# Fitting a minibinder to an anti-sigma factor antagonist

An arginine sits on a loop of the target, an anti-sigma factor antagonist from the Bacteroidota/Chlorobiota group, beside a largely nonpolar helical surface. A 94-residue minibinder faces this site with two helices and the loop between them. All structures and binding effects described here are inferred by computation, not observed.

Target sequence: MHNPSVMSFSVEPLNAETVVIRVGKALDFRNAAEFKAICQEQVQNGVRNFILDFSETGILDSTGLGAIFSLYRQVSPRNGQVVFASVSRPVQVVVQLTRTYKVFRQFPTVEAAQEALQQT

Starting binder: SGDVAPEIINDFADDQTEVLEYLKANLTGLTAAKAKLLDRFLSTRIANIERAMVQLAESKSKDDALKRETARKLEDVLRRAKEYQQENREKHAQ

Here is the predicted structure of the unmutated complex.
């Protein structure tokens, strides 16, 4: 299913340069291309900070991880950030296994992430 | 339909190469328990690369050069992923 109106991901603008992406139930082989397309559109609109909300997420695989690294590479040269919020237990297992916490800061809530990004 | 553009598959292959390189560089000194989790993570990864190869073979695109380039990338990352998984198994089989 490739209909852009099918909402596996939702975008919540916080300000002109920052969005929250609600990842939903999964970020994996089935939907990573859609994730990349949505994020690329936001970058084209001037967004450079991404808060990835994993509160409902049960699956993150290597395809999903690759999509997140691709986003990081797009925004990092523009002093943008990709951060994780409300990381679920299944996603935390992947983050700890892959040691990606070395690249992506984690916050207990979207609100905490937003506050931290405003201080920088 | 289910016809995936070869450009998307090519991008996927690049992403998987980057992930593999990241994992190899960053996952040293694993416990046996974490090595088992890595093995399962790699198995899912291998399966998805194999699915991408099927998608490429079924692609109706006439861009044969891109399809051949993409196939080479997928074959390379698949081989490397299987080698890494086997190395991980051998290192932690004891």
């Amino acid at each position: 299913m490739h209909n852009p109106s099918v909402m596996s991901f939702s975008v919540e603008p916080l300000n002109a340069e920052t969005v929250v992406i609600r990842v939903g139930k999964a970020l994996d082989f089935r939907n990573a291309a859609e994730f990349k397309a949505i994020c690329q559109e936001q970058v084209q609109n001037g967004v450079r900070n991404f808060i990835l909300d994993f509160s409902e997420t049960g699956i993150l695989d290597s395809t999903g991880l690759g999509a997140i690294f691709s986003l990081y590479r797009q925004v990092s040269p523009r002093n943008g950030q990709v951060v994780f919020a409300s990381v679920s237990r299944p996603v935390q297992v992947v983050v700890q296994l892959t040691r990606t916490y070395k690249v992506f800061r984690q916050f207990p809530t979207v609100e905490a992430a937003q506050e931290a990004l405003q201080q920088t | 339909s289910g016809d995936v553009a070869p450009e998307i598959i090519n991008d996927f292959a690049d992403d998987q190469t980057e992930v593999l390189e990241y994992l190899k560089a960053n996952l040293t000194g694993l416990t046996a328990a974490k090595a088992k989790l890595l093995d399962r993570f790699l198995s899912t990864r291998i399966a998805n690369i194999e699915r991408a190869m099927v998608q490429l073979a079924e692609s109706k695109s006439k861009d044969d050069a891109l399809k051949r380039e993409t196939a080479r990338k997928l074959e390379d990352v698949l081989r490397r992923a299987k080698e890494y998984q086997q190395e991980n198994r051998e290192k932690h089989a004891q």

That arginine is target R99. Residues belong to the binder unless marked as the target's. Each mutant is made from, and compared with, the parent, meaning the best design so far.

## The second helix and its surroundings

What does K34->Q + E50->Q + K91->E do?

Predicted binding is stronger, and this mutant becomes the parent. In helix 2, K34 only grazes target L97, while Q34 grazes target L97 and R99. Positions 50 and 91 have no lasting target contact before or after, so the contacts do not explain the gain.

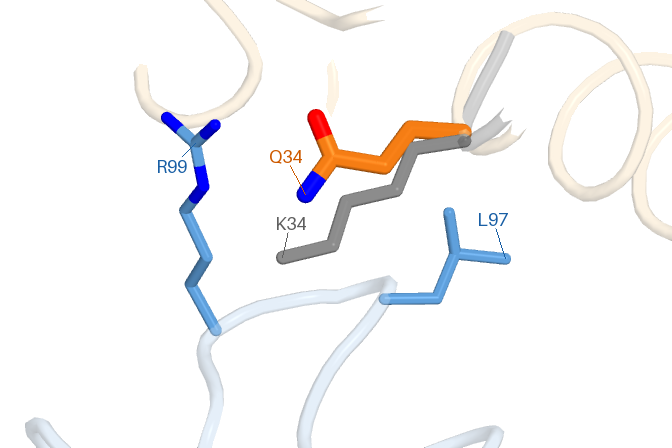
K34->Q near target L97 and R99, with the old side chain gray, the new one orange and target residues blue. In every panel, a dashed line is a polar contact in that particular model; the text counts only contacts that most of the models share.

How does N26->D + R45->Q + N48->V fare?

The modelled interaction gets weaker. D26 loses the backbone hydrogen bond to target R99. V48 still rests against target F29, but its nonpolar side chain cannot replace asparagine's hydrogen bond to target D61. Q45 keeps the contact with target S62, so the lost bonds seem the likelier cause.

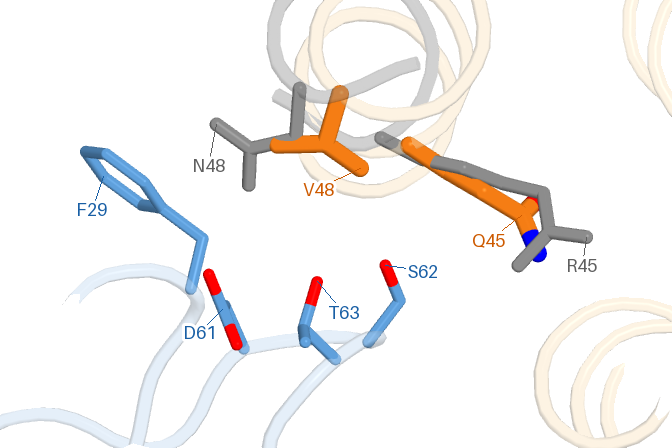
N48->V and R45->Q beside target F29, D61, S62 and T63.

## The aromatic residues and their flanks

What follows from Y22->D + L30->Y + F41->T?

The predicted effect is strongly negative, and no reliable bound arrangement emerges. In the parent, Y22 in helix 1 lies against target F69, T100 and V103, while F41 in helix 2 covers target D61, S62, L97 and T98. Small polar replacements probably leave these surfaces unfilled, though the loop change at L30 may contribute.

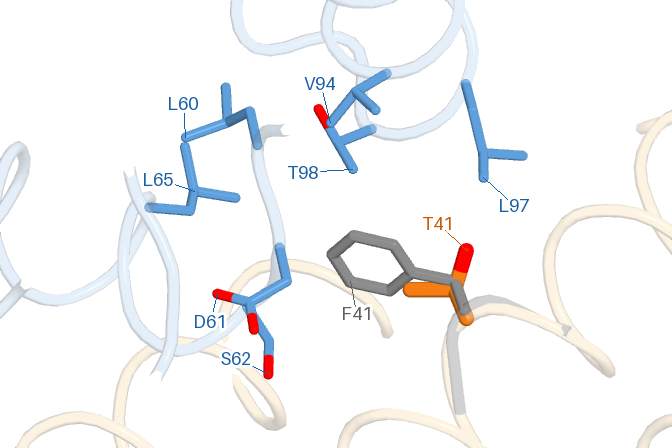
F41->T, overlaid on the parent's pose, near target D61, S62, L97 and T98.

What about E18->Q + Y22->I + G29->A?

Predicted binding is much weaker. I22 retains only target F69, losing tyrosine's other packing and its hydrogen bonds to the backbone of target T98 and R99. Isoleucine has neither the reach nor the hydroxyl, a plausible cause. Neutral Q18 also gives up a salt bridge with target R73.

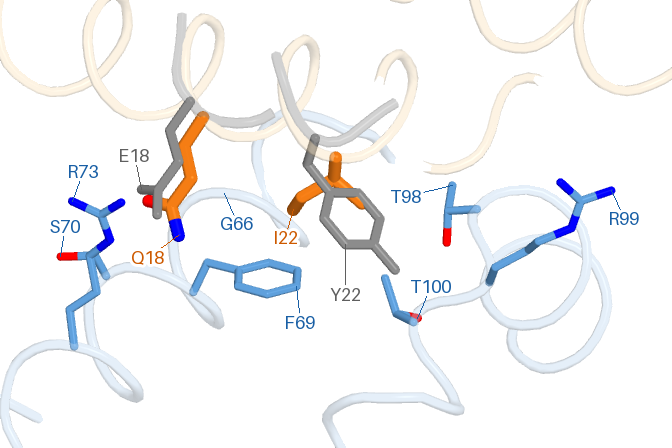
Y22->I and E18->Q with target F69, R73, T98, R99 and T100.

How does the binder respond to Y22->N + F41->Q?

The modelled interaction gets far weaker, and the binder cannot be placed with confidence. Amides can form hydrogen bonds, but presumably cannot replace the broad nonpolar faces that the two rings present to target F69 and L97.

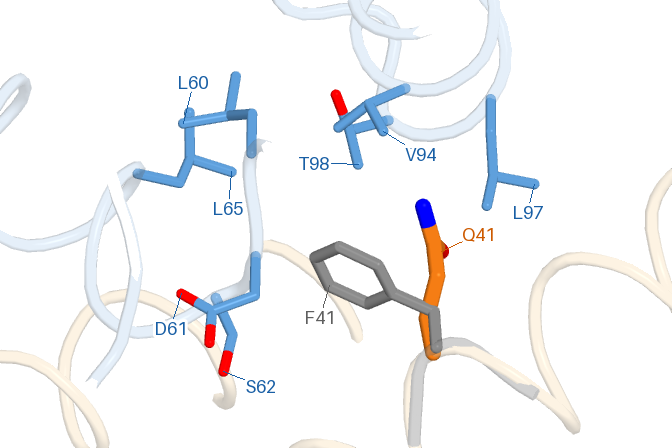
F41->Q, overlaid on the parent's pose, among target S62, L65, V94, L97 and T98.

What is the effect of E18->A + L37->R?

Predicted binding is about the same, and the parent stays. A18 loses the salt bridge with target R73, while R37 packs against target L97 as leucine does, perhaps through its hydrocarbon stem. The bridge seems dispensable, although a new one between D11 and target K36 may compensate.

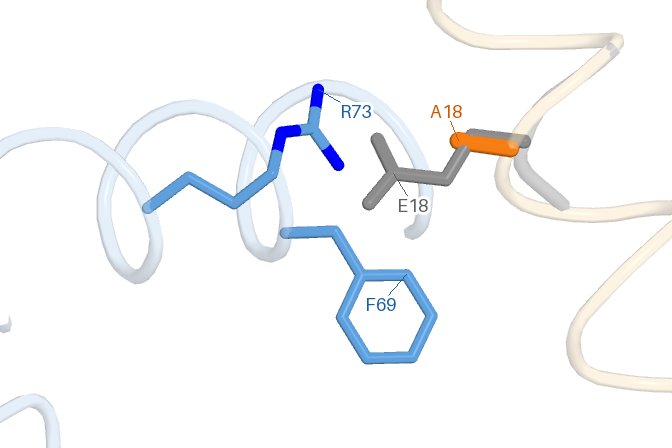
E18->A beside target F69 and R73.

Where does D11->E + Y22->H + A52->L lead?

It leads to much weaker predicted binding. H22 keeps target F69, T100 and the bond to target T98's backbone, but loses target V103 and the bond to target R99's backbone. E11 gains a salt bridge with target K36, while F12 and position 52 lose touch with target F29. A smaller ring may be an incomplete substitute for tyrosine.

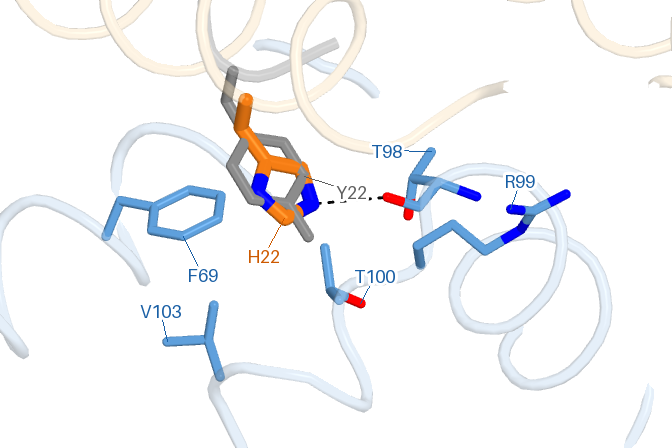
Y22->H with target F69, T98, R99, T100 and V103.

## The loops and adjoining helices

What happens with N26->D + L27->S + R51->Y?

The predicted effect is strongly negative. Small, polar S27 loses leucine's packing against target T98 and R99, and the hydrogen bonds from positions 22, 26 and 28 to target R99 disappear. Y51 also loses target F29. The damage plausibly comes from loosening the loop's hold around target R99.

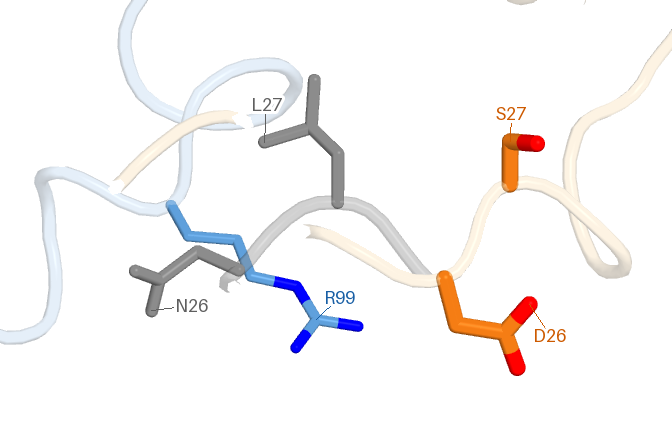
L27->S and N26->D near target R99, with the parent overlaid on the mutant's pose.

How does D15->S + L30->Y + F41->T compare with the parent?

Predicted binding is far weaker, with no dependable pose to inspect. Serine cannot reproduce D15's salt bridges with target K36 and R73, and threonine lacks F41's ring. The changes cannot be separated, but keeping Y22 is evidently not enough.

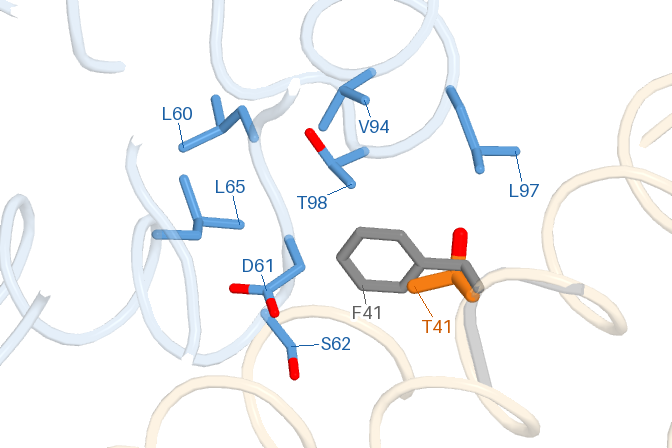
F41->T, overlaid on the parent's pose, facing target D61, S62, L97 and T98.

What comes of T28->E + R51->N?

The modelled interaction gets much weaker, and the binder's placement becomes uncertain. In the parent, T28's backbone bonds to target R99 and R51 lies against target F29. Glutamate might disturb the loop despite its complementary charge, or asparagine might be too short to reach the ring.

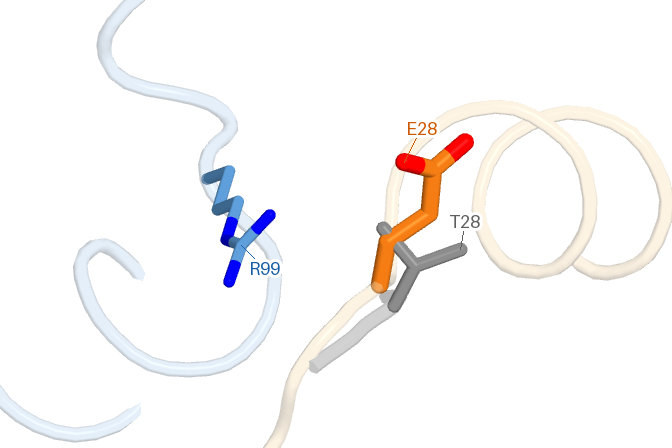
T28->E beside target R99.

And K62->G + A81->T?

Predicted binding is much stronger, making this mutant the new parent. Neither position, one in a loop and one in helix 3, holds a target contact before or after. A52 now packs against target F29. Flexible glycine might let the helices settle differently, but the contacts do not explain so large a gain.

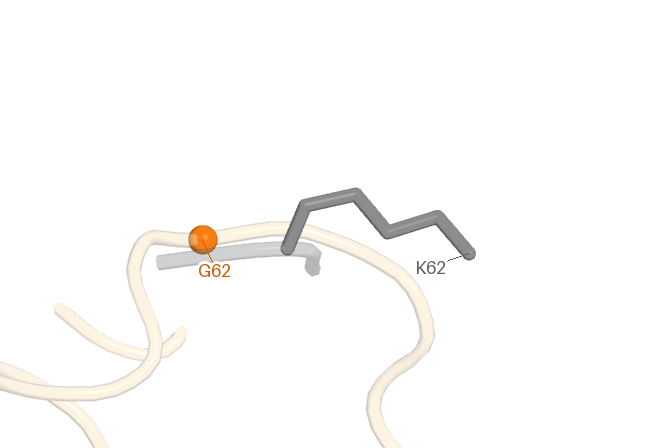
K62->G, with the parent overlaid on the mutant's pose and no target residue close enough to draw.

## The faces of the first two helices

What does F12->E + Y22->L bring?

The predicted effect is strongly negative. E12 keeps target T63 but loses target F29, a ring poorly suited to a carboxylate. L22, like isoleucine earlier, holds only target F69 and loses the backbone hydrogen bonds. Either change could be costly.

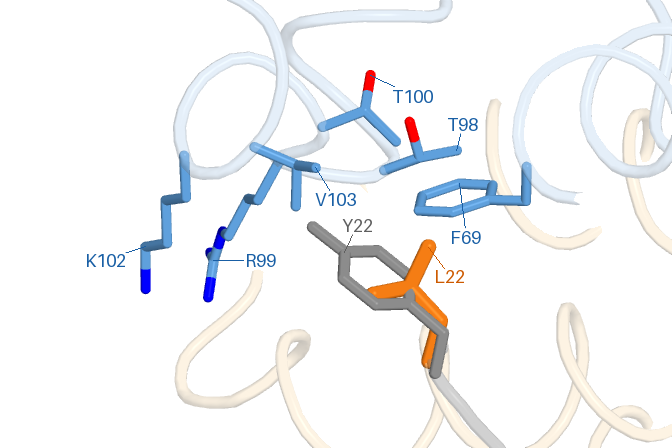
Y22->L among target F69, T98, R99, T100 and V103.

How does D15->E + T28->Y + A52->G turn out?

Predicted binding is weaker. The longer E15 keeps the salt bridge with target K36 and adds a hydrogen bond to target S70. However, Y28 and Y22 lose their bonds to target R99, Y22 also loses its bond to target T98, and G52 and F12 lose target F29. These losses apparently outweigh the additions.

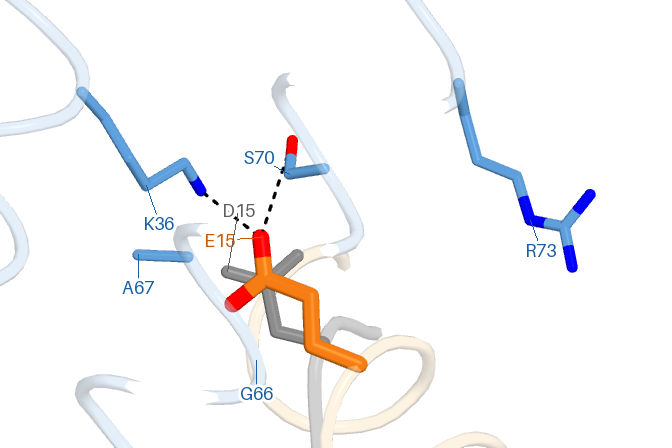
D15->E with target K36, G66, A67, S70 and R73.

What is the result of L23->E + R45->M?

The predicted effect is roughly neutral, so the parent is kept. E23 gives up leucine's contact with target T98, while M45 rests against target S62 as arginine does. This suggests that neither L23's packing nor R45's charge is essential, though a new bond from N48 to target T63 may offset a loss.

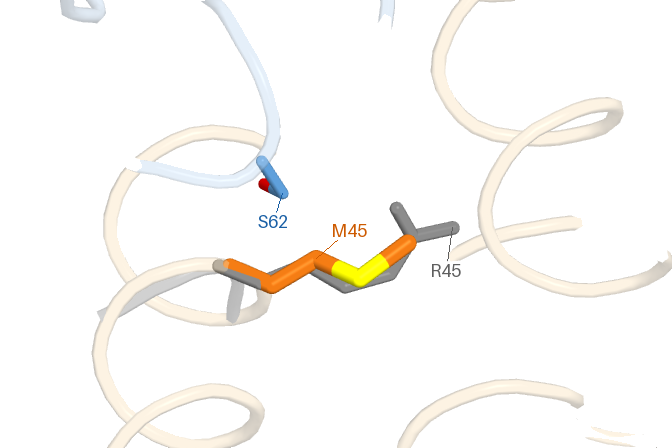
R45->M beside target S62.

What does I8->V + F41->K + R45->H do?

The modelled interaction gets weaker. K41 merely brushes target V94 and L97, and a flexible, charged chain probably suits this patch less than a ring. H45 adds a hydrogen bond to target S62, but Q16 loses its bond to that residue's backbone. Position 8 remains peripheral.

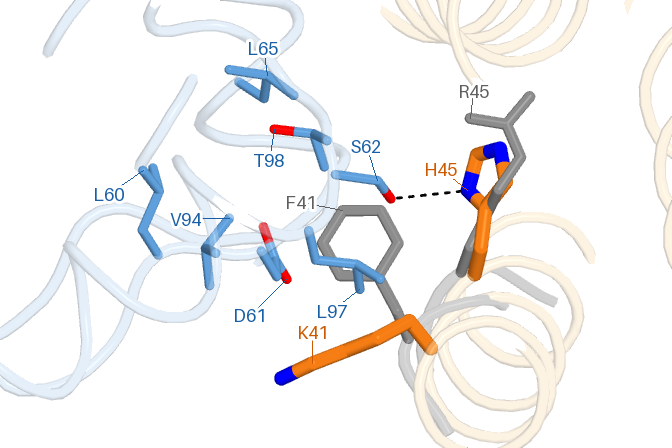
F41->K and R45->H near target D61, S62, V94, L97 and T98.

How does D15->L + V19->Y fare?

Predicted binding is far weaker, and no trustworthy complex emerges. Leucine removes the charge that pairs with target K36. Tyrosine may also be too bulky where V19 fits against target L65 and F69.

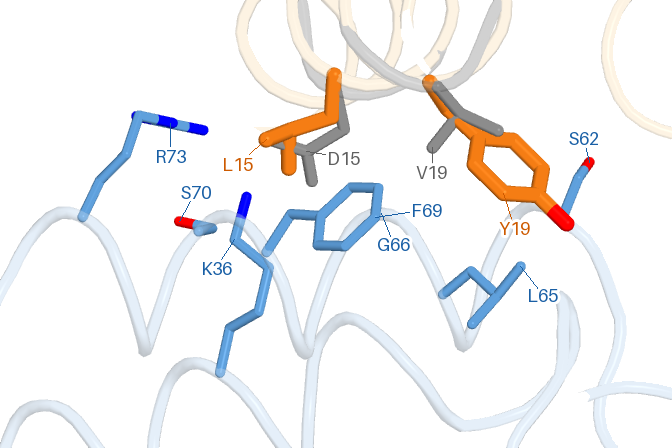
V19->Y and D15->L, overlaid on the parent's pose, with target K36, L65, G66 and F69.

## The whole interface

The best design carries K34->Q + E50->Q + K62->G + A81->T + K91->E. Its predicted binding is much stronger than the starting binder's, although none of these positions makes a firm target contact.

Final binder: SGDVAPEIINDFADDQTEVLEYLKANLTGLTAAQAKLLDRFLSTRIANIQRAMVQLAESKSGDDALKRETARKLEDVLRRTKEYQQENREEHAQ

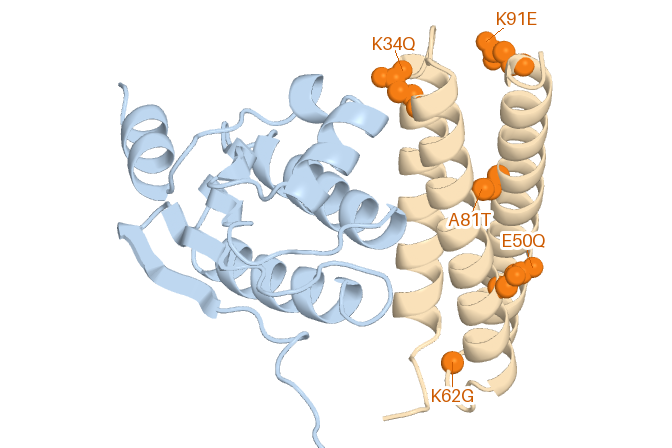
The final complex, with the target pale blue, the binder pale orange and side chains that differ from the start as orange spheres.

The predictions favor keeping two aromatic anchors: Y22, which combines packing near target F69 with hydrogen bonds to the target's backbone, and F41, over target L97 and T98. They also favor a nonpolar L27, flanked by N26 and T28, whose backbones bond to target R99. Around these, they favor a compact nonpolar residue at 19, an acid at 15 facing target K36, hydrogen-bonding amides at 16 and 48, and F12, R51 and A52 against target F29. Because the changes come in groups, each preference is an inference.

Positions 18, 23, 37 and 45 appear more tolerant. The predictions argue against smaller or charged replacements for the aromatic anchors, extra bulk at 19, and changes that loosen the loop around target R99, even when a new polar contact forms elsewhere.